Interviewer: The target is a glycoside hydrolase family 16 protein from Pseudomonas: MTIKTLSLSLCVVSMSAAAGGFSSEPLINIDFSLGDRLDKMVWSRTTGVTANTEVFYTGDDKNIIYQNGELILEARRERISNPKFGQQKFGALQNIKFRDVSSVSIASADYFTYGKFEVVADIPDSKGLQPAIWLQGENKNQYGEIDIVEAKGDKSVGVRFATVHAGSSVKDLQRRSSHLNVGGGFHKYTAEWTPDQIKIFYDDNLILVAPGELGVTGGRAPLRQPMQLKINLGGGSRWVGPIDLDSLPQRMRIQSIKVWSYLSGAAK

The starting nanobody, numbered sequentially like the target, is: QVQLQESGGGLVQPGGSLRLSCAASGTDIKKSEMGWYRQAPGKERELVASILTNGYTIYAESVEGRFTISRDNVKNTLYLQMNSLKPEDTAMYYCRDFRYDSWGQGTQVTVSS

Predicted complex (target, then binder):
């Protein structure tokens, strides 16, 4: 059996200053093991129900815990009434009376176009949960999404999934995806996002390369727009199946969040 | 769309001061992390200072205590106050909007006796 691996991953370095690269110092450096907290930058919280999960995302501190040098995002078994129930202005969300799981979704208030995004996390493999660390595009007239890492509950224990979505809308998407079994415990999840490509690494192993022009159409470039960093512990989607209430509480643990800025070759 | 125009550079003696300005149009700088970079000949472009949307500031070690980043959200203008200038501060200084990955053309600062 002959394994032929042709890798040219190291040859791009020869033009890094002219062709672009990442800053030597992080623009954002939150290290919870050093006592840092999320307030080193501004984060928003999703509150309430969403159509694609079985959780109620909370806006209070019960689902965010600082302990032992970690940020802990916790999904909890508890019944929460949906305040949007019966209110026509919320569309389909008005039909949800309650949720039996509370959880948390945070998003950076600062947006970035390009960068290196690194999160060190221990992601749970719990039945029906779908933890995610991802980037979402700002513009409403196109759709761009970089899923740095997701897990599929207990259906693929230890397996971590990366996906890049790009298109004119959520109904017209091109995708690139990959996965790697990293096992349990803390791992380093990294996206390197440049105008030319998106690379995703798990523990410094390159697992996905997506072209920067993915989904380009009609003057739109879904992966060349401002994006915000999002971290959430959802679940109960079609992909992962129902949440096992008897397994709760479950935790996503984060040691650090780092962002390096992209530097184009325009410095000449 | 986004346009950034730097001004305020020039020739100054060691120990002197300069204030750089970056006038922005096509964007609302209060909604972006903004920054100043510099590049000396033959060197990599480096971050000098940045300011987050919540007003937090970040400085390179080499300029901390000497430089101050600020902004005027009404005038839509970013500033860099540079005090106690040294010859090693000689560089082209660039304004950046991190939200849109936009740069100005730069303004030259030369610190020389």

Designer: All structures and binding changes here come from computational predictions, not measurements.

Interviewer: The binder's Y56, in CDR2, grazes the target's K40. What's the predicted binding outcome of Y56N?

Designer: An improvement, so this mutant becomes the incumbent. N56 lightly touches the target's D39 and K40. A small polar group may suit that charged patch better than a ring.

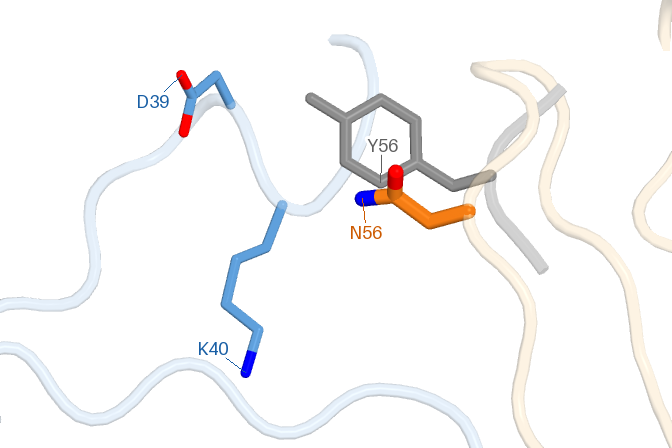
Y56N beside the target's D39 and K40, with the old side chain gray, the new one orange and target residues blue. Throughout, dashed lines are the polar contacts of just the one model drawn; the text follows the consensus of the predictions, so the two can differ.

Interviewer: Y100, in CDR3, rests against the target's P226. Is Y100A predicted to bind less or more avidly than the incumbent?

Designer: Far less avidly, with no reliable pose. Aromatic rings pack well against proline, and alanine probably cannot replace that surface.

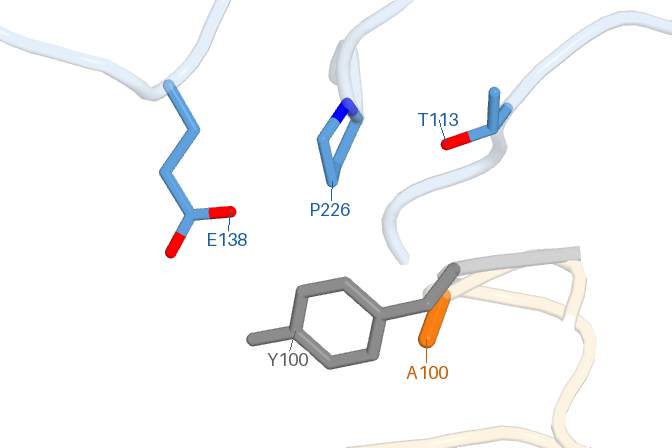
Y100A with the target's T113, E138 and P226.

Interviewer: Next come S32K and R99F. CDR1's S32 has no steady contact. CDR3's R99 packs against the target's Y111 and P226, hydrogen-bonds to T113 through its backbone, and forms a salt bridge with E138. Is predicted binding lost?

Designer: Yes, it declines sharply, and no convincing pose emerges. Phenylalanine cannot form the salt bridge, a plausible cause, though either change could contribute.

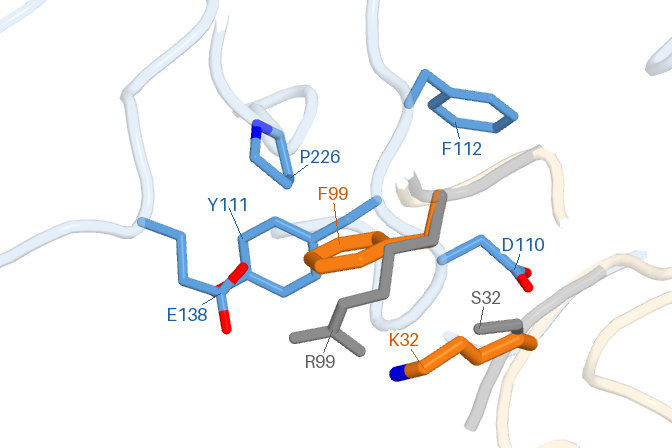
R99F and S32K with the target's D110, Y111, F112, E138 and P226.

Interviewer: CDR2's S50 just brushes the target's L27. What's the modelled outcome of S50F together with R99N?

Designer: A large reduction, again without a dependable pose. Asparagine lacks arginine's reach and charge, while phenylalanine adds bulk. This mutant cannot separate the two effects.

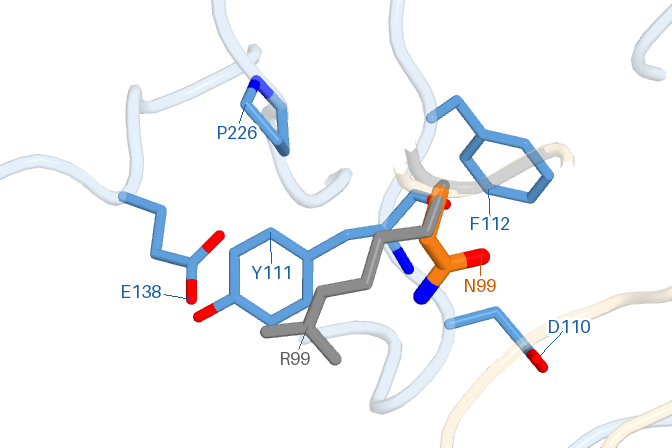
R99N with the target's D110, Y111, F112, E138 and P226.

Interviewer: CDR1's E33 touches the target's L27 and sits near its D110, another negative charge. Should we expect E33L to bind less or more avidly?

Designer: Much more avidly, in the model, making it the incumbent. L33 packs against L27, D110 and F112. The change probably relieves charge repulsion while giving the hydrophobic neighbours a better partner.

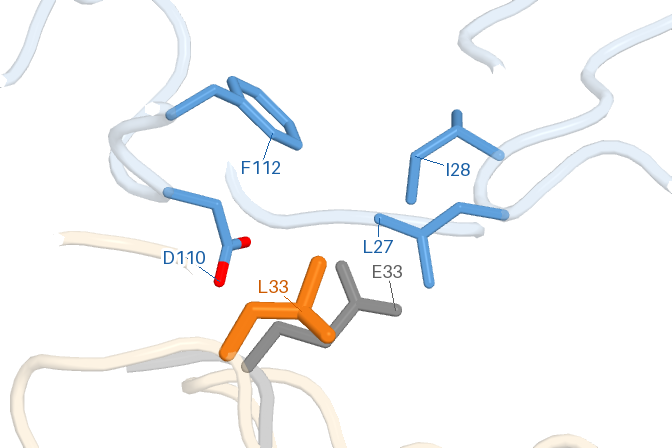
E33L with the target's L27, I28, D110 and F112.

Interviewer: CDR3's F98 lies against the target's L27 and S261 and shares a backbone hydrogen bond with T113. Is predicted binding lost with F98Y?

Designer: No, it's roughly preserved, and the incumbent stays. Tyrosine makes the same contacts, so its hydroxyl apparently adds little.

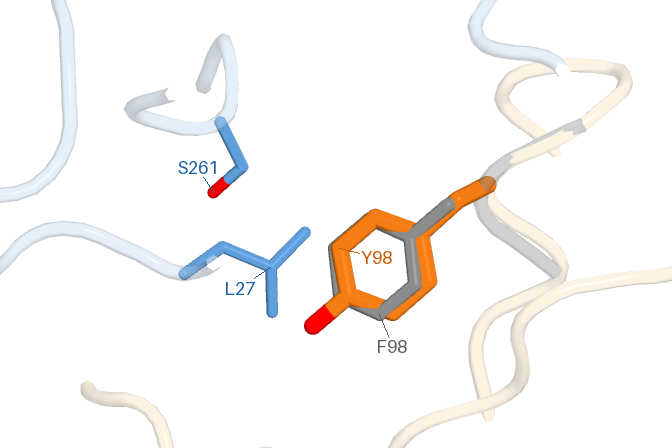
F98Y with the target's L27 and S261.

Interviewer: What's the computed outcome of S50N with R99Y, changing the serine near the target's L27 and the arginine paired with E138?

Designer: A large reduction. N50 packs against L27, and Y99 keeps the target's Y111 and P226, but a hydrogen bond to E138 replaces the salt bridge. The pose shifts, separating the binder's L33, Y37 and W103 from the target's F112, S261 and A267, respectively. Either change could be responsible.

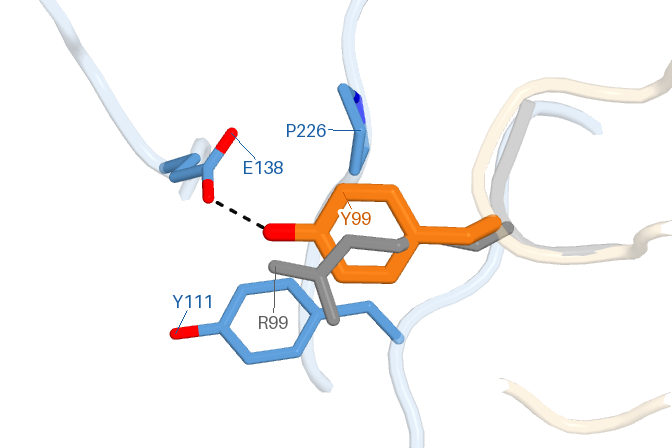
R99Y with the target's Y111, E138 and P226.

Interviewer: Take F98Y, beside the target's L27 and S261, with R99L, beside E138. Is predicted binding weaker or stronger?

Designer: Far weaker, with no trustworthy pose. F98Y alone is about neutral, which points to R99L. Leucine offers packing but no charge for E138.

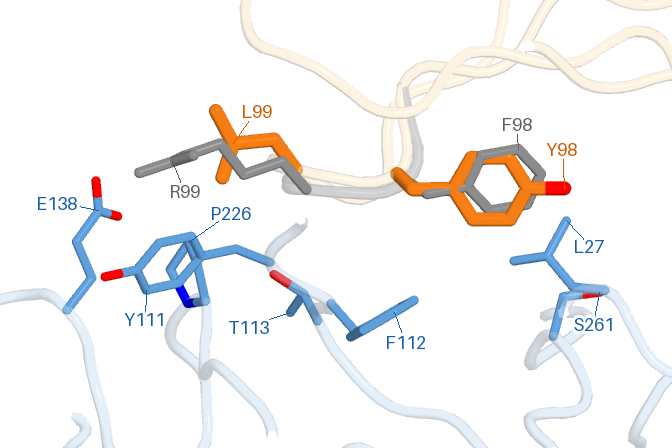
R99L and F98Y with the target's L27, Y111, F112, T113, E138, P226 and S261.

Interviewer: L33 touches the target's L27, D110 and F112, while F98 contacts L27, S261 and T113. Is modelled binding lost with L33V plus F98Q?

Designer: No, it's gained, and both changes enter the incumbent. V33 touches only D110. Q98 packs against L27 and F112, keeps the backbone pairing, and adds hydrogen bonds to the backbone of T113 and Y114.

The binder's L47 and I58 now reach L27, and its Y37 packs against S261, while its R45 and L52 leave the target's A267 and M41. The new hydrogen bonds may help, but the credit belongs to the pair.

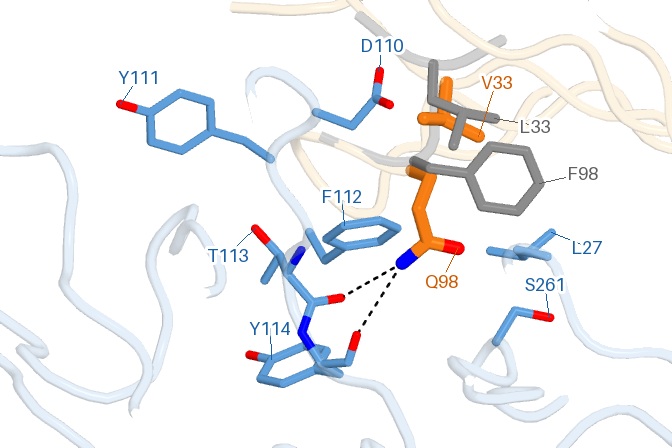
F98Q and L33V with the target's L27, D110, Y111, F112, T113, Y114 and S261.

Interviewer: Q98 bonds to the target's backbone, and R99 pairs with its E138. What's the predicted outcome of Q98F with R99L?

Designer: A large reduction, with no credible pose. Both polar side chains are gone, and the result resembles the earlier R99L mutant.

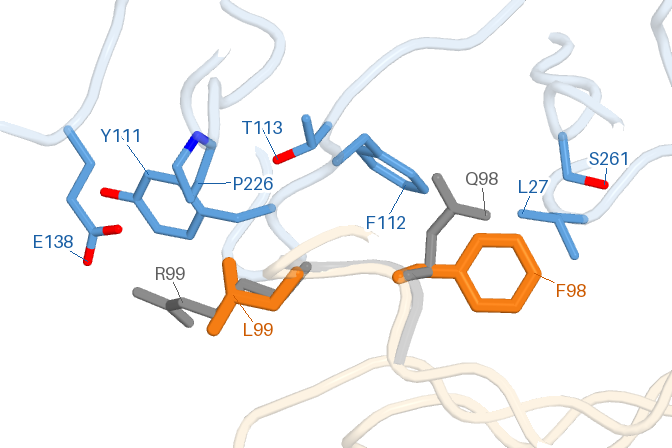
Q98F and R99L with the target's L27, Y111, F112, T113, E138, P226 and S261.

Interviewer: And Q98Y alone, replacing the glutamine that bonds to the target's T113 and Y114? Less or more avid in the model?

Designer: Less avid. Y98 packs against L27 and S261 and keeps the backbone pairing, but the extra hydrogen bonds disappear. The binder's V33 gains L27 and F112, while its L47 loses L27. With valine at 33, glutamine beats tyrosine, perhaps through those bonds.

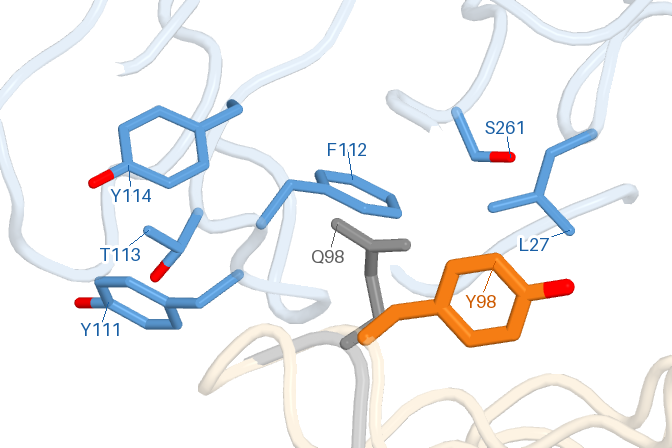
Q98Y with the target's L27, Y111, F112, T113, Y114 and S261.

Interviewer: CDR2's T53 packs against the target's D110 and hydrogen-bonds to it through both backbone and side chain. Is predicted binding lost with T53H plus Q98W?

Designer: Yes, it declines. H53 loses the side-chain bond to D110. W98 adds packing against the target's V259, W260 and S261 and still bonds to Y114, but drops the extra bond to T113. The lost bonds may outweigh the packing, though neither change is isolated.

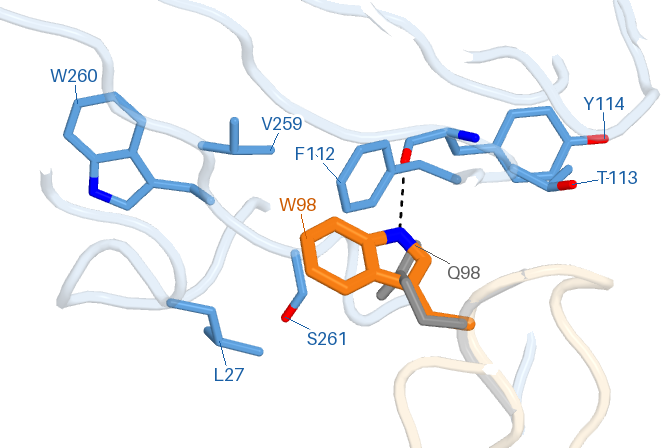
Q98W with the target's L27, F112, T113, Y114, V259, W260 and S261.

Interviewer: CDR3's R96 hydrogen-bonds to the backbone of the target's Y262. What's the expected binding outcome of R96W with Q98Y?

Designer: A reduction. W96 trades that bond for packing against L27 and S261. Y98 makes broader contacts, including the target's Y114 and V259, while the binder's Y37 stops packing against S261. Q98Y already does worse alone, so the tryptophan's share is unclear.

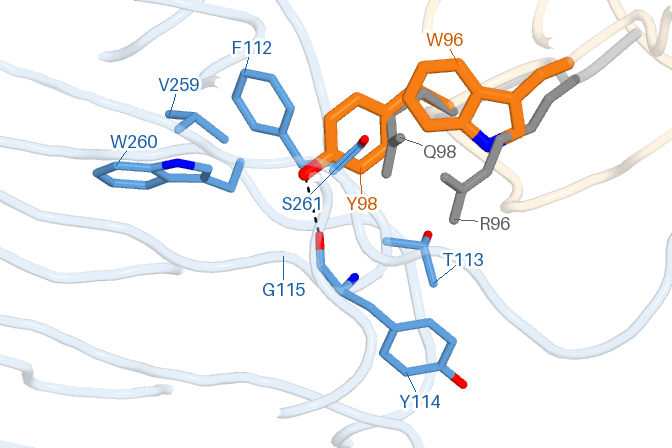
Q98Y and R96W with the target's F112, T113, Y114, G115, V259, W260 and S261.

Interviewer: S50 only skims the target's L27. Is S50F by itself predicted to bind less or more avidly?

Designer: Far less avidly. F50 packs against L27, but the binder's L47 and I58 both lose it. The ring probably crowds out their packing. So the earlier S50F and R99N result cannot be blamed on R99N alone.

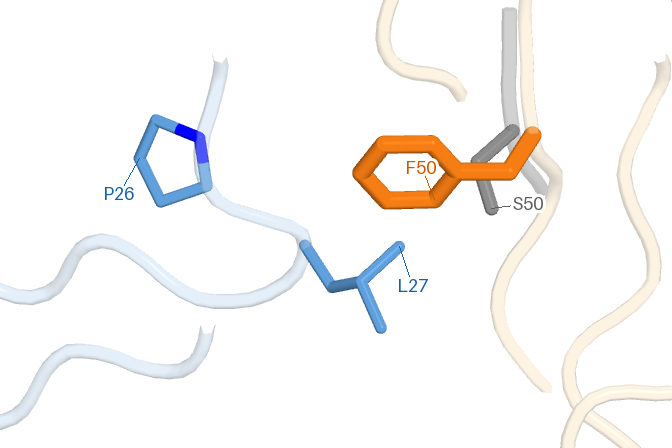
S50F with the target's P26 and L27.

Interviewer: R99 lies against the target's Y111 and P226 and pairs with E138. Is computed binding lost with R99D?

Designer: Yes, it declines steeply, leaving no reliable pose. Aspartate is short and negative, so it likely gives up packing and repels E138.

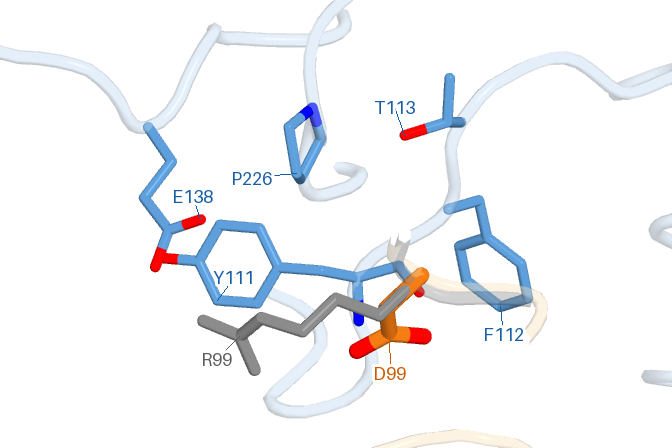
R99D with the target's Y111, F112, T113, E138 and P226.

Interviewer: Which design comes out best overall?

Designer: The incumbent, carrying E33V, Y56N and F98Q relative to the start. It has a confidently modelled interface and is predicted to bind far better: QVQLQESGGGLVQPGGSLRLSCAASGTDIKKSVMGWYRQAPGKERELVASILTNGNTIYAESVEGRFTISRDNVKNTLYLQMNSLKPEDTAMYYCRDQRYDSWGQGTQVTVSS

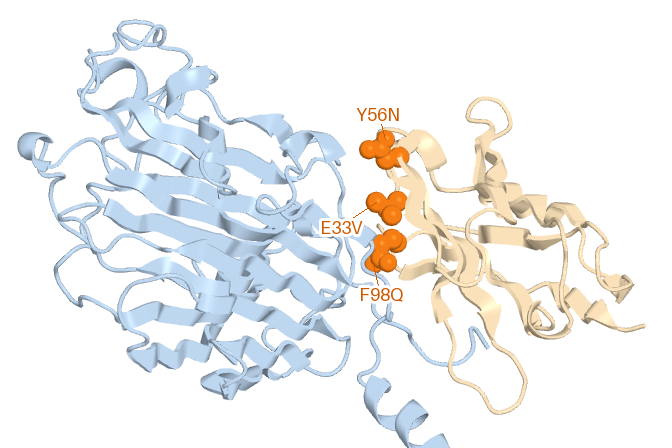
The whole final complex, with the target pale blue, the binder pale orange and side chains that differ from the start as orange spheres.

Interviewer: What does this target want from a binder?

Designer: The predictions favor a CDR3 with R99 reaching the target's E138, Y100 covering P226, and Q98 bonding to the backbone of T113 and Y114. Every mutant lacking R99 fares far worse, though most carry another change.

Near the target's D110, they favor an uncharged aliphatic side chain at binder position 33, and near K40, a small polar one at 56. A small residue at 50 appears to leave room for the binder's L47 and I58 against L27. Keeping the hydrogen-bonding T53 and R96 looks sensible, on less direct evidence.

They disfavor acids at 33 or 99, a bulky ring at 50, and trimming Y100 to alanine. Added aromatic packing is no sure gain when it costs existing contacts.